The target was a GCN5 family acetyltransferase from Pseudoalteromonas.

Target sequence: MYSIKQGELKDIAIIEAQIPEFSSPKKLVDIRERLAQSHFLLLISFYHDEPIGYKLGYALSDDIFYSWLGAVLPAHRGHGLAQKMLNAQEAWVKQHHYQRIQVKTMNRFRAMLSMLIKNNYHIIDIEKAISSLDVKIRFEKALEYK

Starting minibinder sequence: MTDIEQAVEDNDLDAIVDVLDYYFKTDGEAARDAYRYVLEHGSPEAKEAAKEYAEFALWNLALQ

Predicted structure:
């Protein structure tokens, strides 16, 4: 049974240590530097009591929240956790009175592009990536209050 | 010389990202080894390109 809760930055290190593809011992330091003094939300997915995924975002301004990083351990992929964490992030962002969520991906990552479109994110800008002719695509979703 | 070693020697950022993307899709252990090789031996810009790619690649996996 999966649950999603707010967590601490140290939980990222626990999860990242188990990622086979692109782990790095300096990632937590890099994360702390990017967050600096910004307000942030870290969601942790648990399987029973084990942290097995995360979603991290931070405030760009009082009105705009940026959805930045996330990962799910291989054994727990394919269970809809990314969508559940997106939903939880959007609810938290609304509760904290942000007006918009922004997120970036690259043109080559089709699953992420599809998920953003399905969830009513709109393309608002295109940026060059560091290494190649790939482009980063900036999406935005305006939050509606009823 | 492996594809990643050659790409790093050439400081060819496009080749570095393409090799990482290939292994990421086919062999996670090779992707890990190639990534760490870039972080150890790459130019500053090669390291940043690899980190940027990895950031988006990991979240894309979570959506499967």
């Amino acid at each position: 049974m999966y649950s999603i809760k707010q967590g601490e930055l140290k939980d990222i290190a626990i999860i990242e240590a188990q990622i086979p593809e692109f782990s790095s011992p300096k990632k937590l330091v890099d994360i702390r530097e990017r967050l600096a003094q910004s307000h942030f939300l870290l969601l942790i997915s648990f399987y029973h009591d084990e942290p097995i995924g995360y979603k991290l975002g931070y405030a760009l301004s009082d009105d705009i929240f940026y959805s930045w990083l996330g990962a799910v351990l291989p054994a727990h992929r394919g269970h809809g956790l990314a969508q559940k964490m997106l939903n939880a992030q959007e609810a938290w962002v609304k509760q904290h009175h942000y007006q918009r969520i922004q997120v970036k991906t690259m043109n080559r990552f089709r699953a992420m592009l599809s998920m953003l479109i399905k969830n009513n994110y709109h393309i608002i800008d295109i940026e060059k990536a560091i290494s190649s002719l790939d482009v980063k695509i900036r999406f935005e979703k305006a939050l509606e209050y009823k | 010389m492996t594809d990643i070693e050659q790409a790093v020697e050439d400081n060819d950022l496009d080749a570095i990202v393409d090799v990482l993307d290939y292994y990421f899709k086919t062999d996670g252990e090779a992707a890990r080894d190639a990534y760490r090789y870039v972080l150890e031996h790459g130019s500053p810009e090669a390291k940043e390109a690899a980190k940027e790619y990895a950031e988006f690649a990991l979240w894309n996996l979570a959506l499967q």

All structures were computed, and the changes in binding inferred from them are predictions that have not been checked by experiment.

The first design carried L63E, near the end of binder helix 4, and its predicted affinity was about the same as that of the starting design. The leucine had rested against target residues A82, A111, M112 and M115, of which the glutamate kept A111 and M115. Placing a charge beside such a nonpolar patch is usually costly, so the tolerance suggested that the leucine contributed little overall. The starting design remained the best design so far.

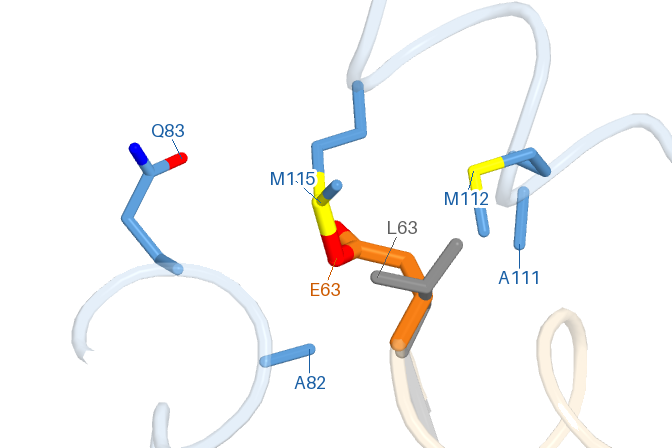
Binder mutation L63E beside target residues A82, A111, M112 and M115, with the old side chain in gray, the new one in orange and the target residues in blue. Each close-up shows one of several predicted models, with close polar atoms joined by dashes; the description keeps to bonds found in a majority of the models.

In helix 2, the charge reversal D21K left predicted affinity essentially unchanged. The aspartate had formed a salt bridge with target R108, whereas the lysine brought a positive charge close to that arginine. The salt bridge from binder D18 to R108 also disappeared, as did a backbone hydrogen bond between binder R32 and target E21. New contacts of binder N60 and A62 with target M112 and A71, respectively, may have offset these losses. The mutation was not retained.

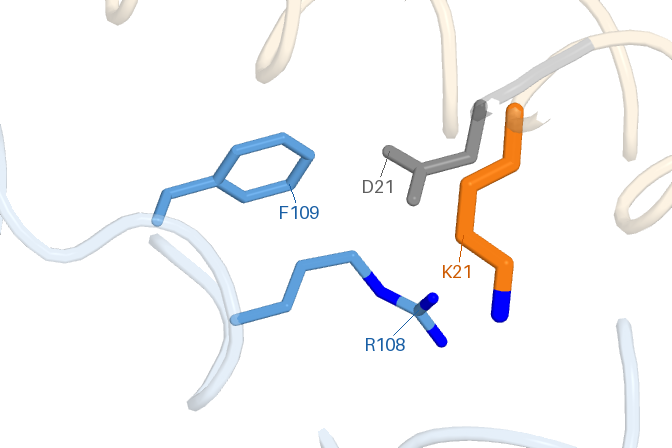
Binder mutation D21K with target residues R108 and F109.

D14T, also in helix 2, was predicted neither to boost nor to diminish binding appreciably. The aspartate had touched target S132 and hydrogen-bonded to its backbone, while the threonine bonded to the backbone of the neighbouring S131. One polar attachment to this stretch of the target appeared to substitute for another, and D14 was kept.

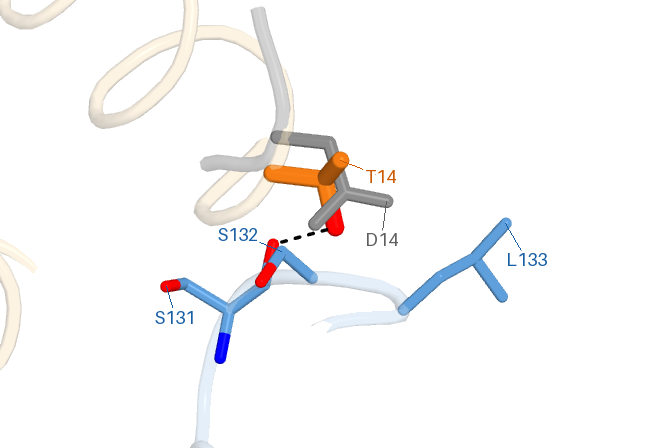
Binder mutation D14T alongside target residues S131, S132 and L133.

With Y23E in the same helix, predicted affinity held steady. Neither the tyrosine nor the glutamate made a persistent contact with the target, which probably explained why exchanging an aromatic ring for a charge mattered so little. The mutation was set aside.

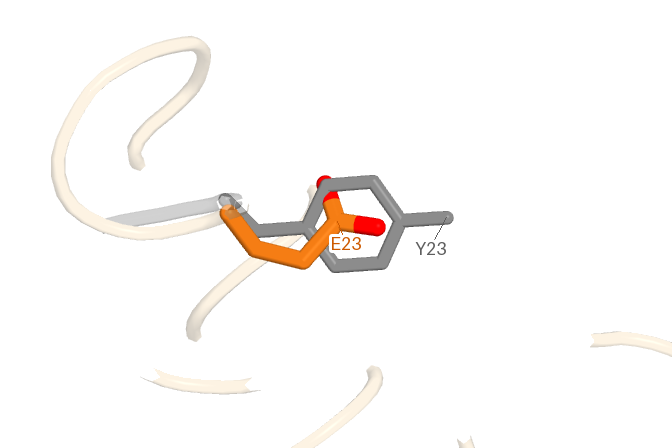
Binder mutation Y23E, with no target residue near enough to be drawn.

The next design introduced F56H into helix 4, and the modelled interface was about as favorable as before. The phenylalanine had lain against target K104, T105, M106, F109 and K136. Histidine preserved these contacts except the one with K136, although binder A57 also lost touch with target F22. A smaller, more polar ring seemed able to cover much the same surface, but it offered no advantage and was not adopted.

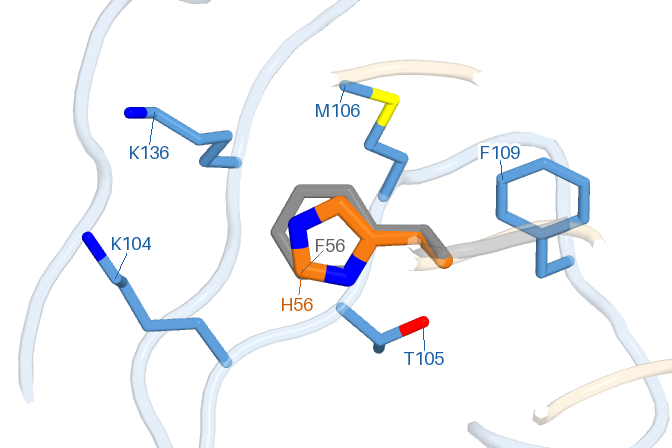
Binder mutation F56H among target residues K104, T105, M106, F109 and K136.

At the adjacent position, E55M produced no clear shift in predicted affinity. The glutamate had hydrogen-bonded to target W68 and leaned on L69, and the methionine retained only the L69 contact. The hydrogen bond may have been worth little more in this design than the cost of partly removing a carboxylate from water. E55 stayed in place.

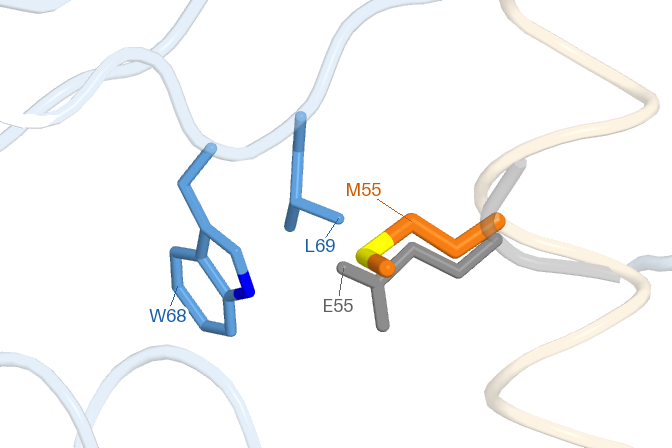
Binder mutation E55M next to target residues W68 and L69.

Predicted affinity was similarly level after E52Q, which removed a charge from helix 4. The glutamine still touched target M106 and I130 and hydrogen-bonded to the I130 backbone, but it lacked the glutamate's salt bridge with K136 and its contact with A129. Elsewhere, binder K25 and W59 gained hydrogen bonds to the backbone of target R108 and G70, respectively, while some contacts around target E21 and F22 were lost or rearranged. These changes may have roughly cancelled, and the mutation was not carried forward.

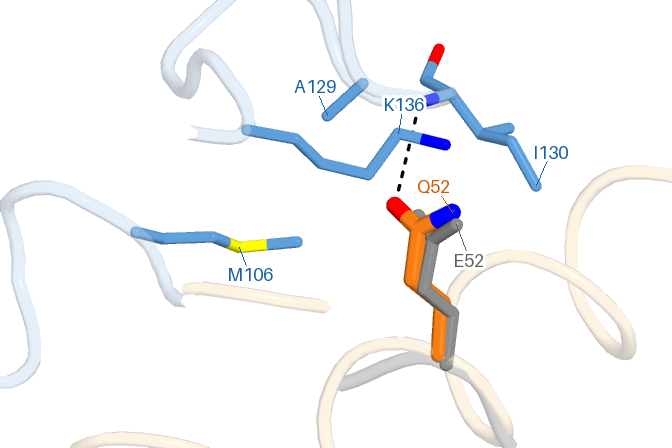
Binder mutation E52Q with target residues M106, A129, I130 and K136.

The same substitution a helical turn earlier, E48Q, made little difference to predicted affinity. Both side chains only grazed target I130, so the charge apparently had no important partner. A new contact between binder A62 and target A71 brought no evident benefit, and the starting sequence was retained.

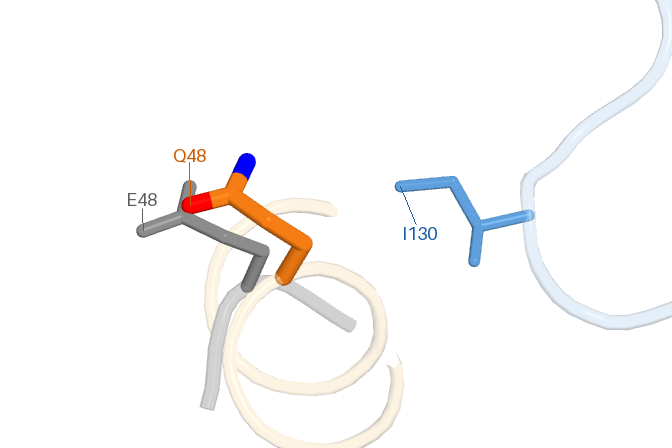
Binder mutation E48Q near target residue I130.

D14E lengthened an acidic side chain in helix 2, and predicted affinity stayed about where it had been. The aspartate's interactions with target S132 gave way to a backbone hydrogen bond with S131 and a contact with L133. Together with D14T, this suggested that the position could meet the target in several nearly equivalent ways. The glutamate was not kept.

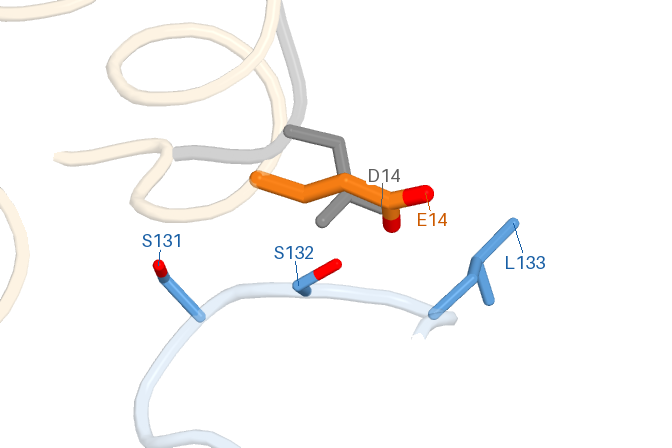
Binder mutation D14E alongside target residues S131, S132 and L133.

When A62M was placed near the end of helix 4, the modelled interface neither improved nor deteriorated noticeably. The alanine had touched target V72, and the longer methionine reached G70, A71 and A82 as well. However, binder K51 lost its salt bridge with target D30, binder W59 its contact with target A82, and binder N60 its hydrogen bond to the backbone of target A111. The extra bulk seemed to gain local contact at the expense of the rest of the helix, and the alanine remained.

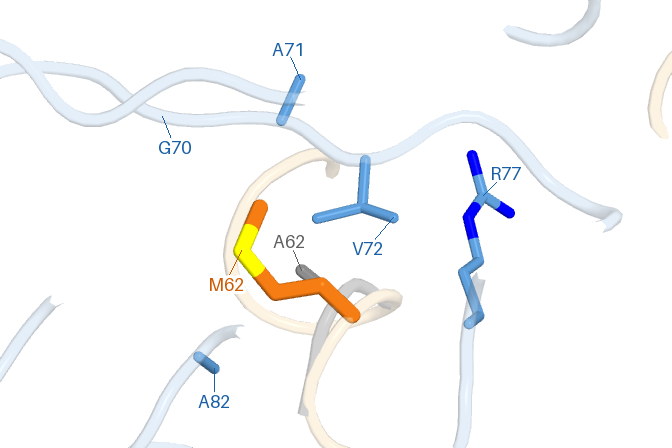
Binder mutation A62M among target residues G70, A71, V72, R77 and A82.

A design with E55V in helix 4 had roughly the predicted affinity of the starting design. Valine could not form the hydrogen bond to target W68, but it kept the contact with L69 and added P25 and K26. Binder A54 and L58 also met target P25, whereas the links from binder R36, K51 and A57 to target S23, D30 and F22, respectively, were lost. This looked like an even trade, largely of polar for nonpolar contacts, and the starting design was still the best design so far.

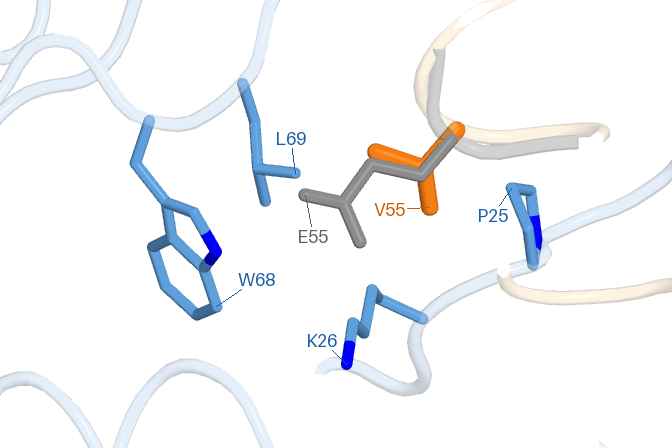
Binder mutation E55V with target residues P25, K26, W68 and L69.

L63G removed a side chain near the end of helix 4, and predicted affinity rose. Where the leucine had contacted target A82, A111, M112 and M115, the glycine only brushed A82 and A111. Binder E52 gained a salt bridge with target K104 while losing contact with M106. Other changes looked unfavorable: binder D14 and D18 came near the like charge of target D134, D14 lost its hydrogen bond to target S132, and binder A49 left target I130. The contacts therefore did not fully explain the gain. Since glutamate at position 63 had been neutral, removing bulk may have let the helix settle differently. The L63G design became the best design so far.

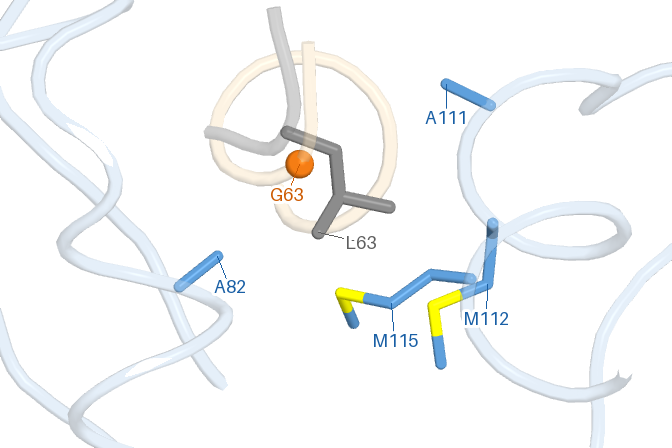
Binder mutation L63G beside target residues A82, A111, M112 and M115.

E55V was then made in the design carrying L63G, and predicted affinity fell sharply. In that design the glutamate had hydrogen-bonded to target W68 and lain against both W68 and L69. With valine, the binder could not be placed reliably on the target, so no new contacts could be assigned. Valine is poorly suited to helices and has no polar group, but it had been tolerated alongside L63. Helix 4 may thus have depended more on E55 once it also contained a flexible glycine. The mutation was discarded and L63G retained.

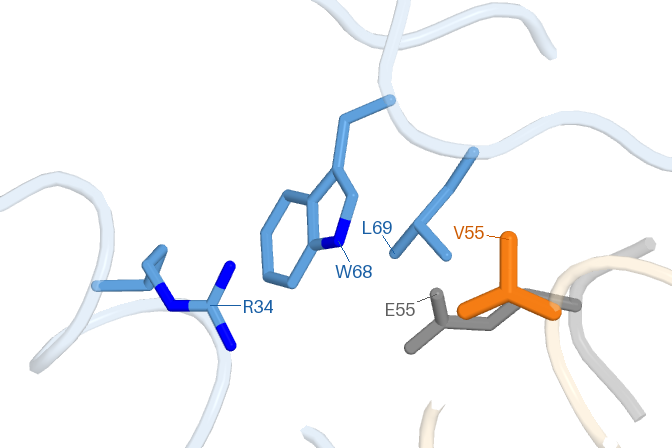
Binder mutation E55V with target residues R34, W68 and L69.

Adding F24L in helix 2 to the L63G design was predicted to boost binding. Like the phenylalanine, the leucine sat against target E21 and F22. Farther away, binder Q64 gained a backbone hydrogen bond with target G78, and binder L58 lost contact with target I19. A smaller hydrophobic side chain may have fitted this target loop more comfortably, although the unchanged local partners left the cause uncertain. The design with L63G and F24L became the best design so far.

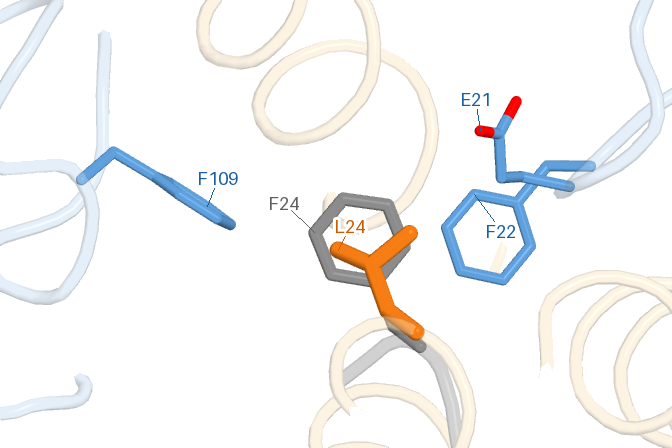
Binder mutation F24L next to target residues E21, F22 and F109.

On this background, F56L in helix 4 gave a comparable predicted affinity. Leucine maintained the contacts with target T105, M106 and F109 but not those with K104 and K136, and binder W59 parted from target M115. As with histidine earlier, covering T105, M106 and F109 appeared to be sufficient, and an aromatic ring did not seem essential. F56 was kept.

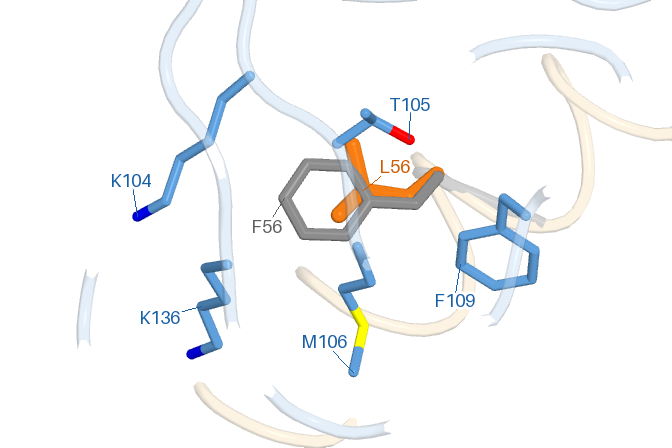
Binder mutation F56L among target residues K104, T105, M106, F109 and K136.

A turn further along the helix, W59L scarcely altered predicted affinity. The tryptophan had nestled among target K55, G70, A82, M85, M112 and M115, with a backbone hydrogen bond to G70. Leucine reached only L69, G70 and M112, and binder L58 lost its contact with target F22. The contacts did not explain why so large a reduction was tolerated. The mutation was not adopted.

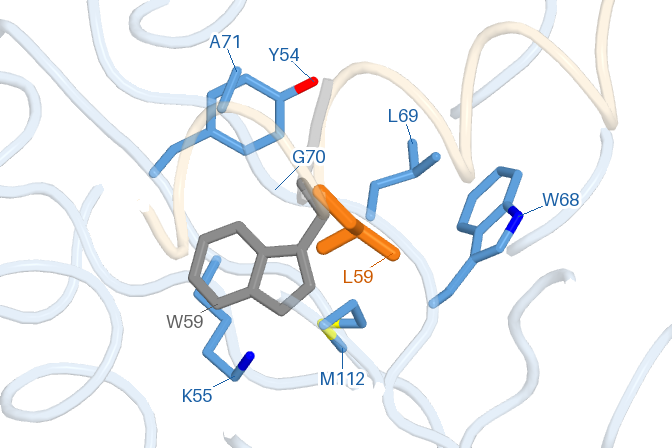
Binder mutation W59L with target residues including K55, L69, G70 and M112.

Q64M, in the loop at the binder's C-terminus, left predicted affinity close to that of the best design so far. The glutamine's backbone hydrogen bond with target G78 was lost, and the methionine made only glancing contact with G78 and A111. This terminal bond probably contributed little, and Q64 was retained.

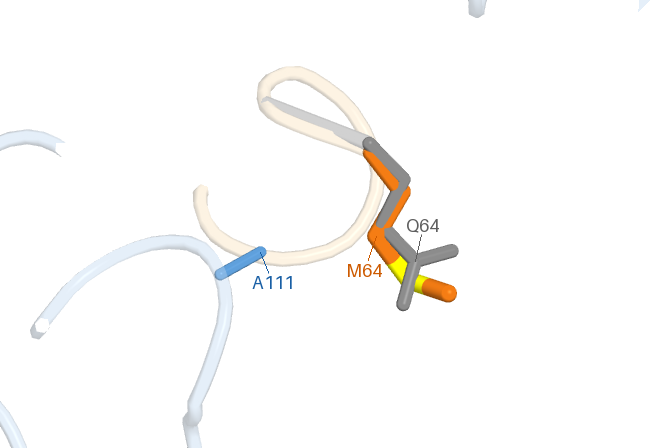
Binder mutation Q64M near target residue A111.

The best design overall combined L63G and F24L. Its predicted affinity was much higher than that of the starting design, and its interface was modelled with confidence.

Final sequence: MTDIEQAVEDNDLDAIVDVLDYYLKTDGEAARDAYRYVLEHGSPEAKEAAKEYAEFALWNLAGQ

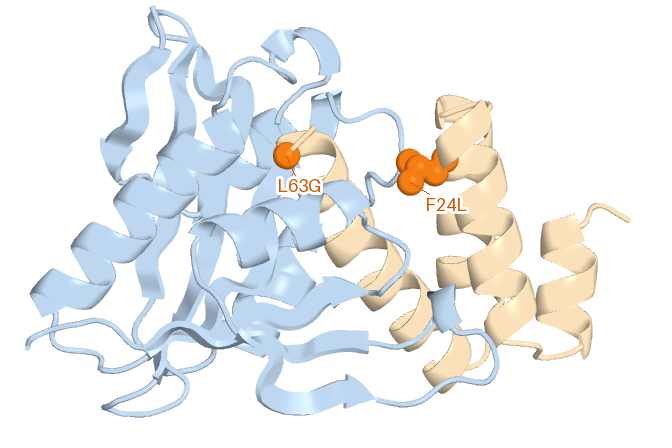
The whole final complex, with the target in pale blue, the binder in pale orange and the mutated binder positions, F24L and L63G, as orange spheres.

Taken together, the predictions favored a binder that laid helix 4 along the target and surrounded target F22 with nonpolar and aromatic side chains, supplied here by binder L20, L24, A31, Y35, Y53, A54, A57 and L58. Binder F56 covered the target surface around M106 and F109, and binder W59 lay among target A82, M85, M112 and M115. Leucine was tolerated at either position, as was histidine at 56, without gain. Polar residues completed the interface: binder D18 and D21 paired with target R108, binder K51 with target D30, and binder E52 with target K104 and K136, while binder N60 hydrogen-bonded to the backbone of target A111 and M112. Of these charges, those at binder positions 21 and 52 were individually dispensable in the starting design.

The predicted gains came from smaller residues, glycine at binder position 63 and leucine at 24, whereas methionine at 62 or 64 brought no benefit. With G63 present, the predictions favored keeping glutamate at binder position 55, within hydrogen-bonding reach of target W68. The combination to avoid was V55 with G63, even though the valine alone had appeared harmless.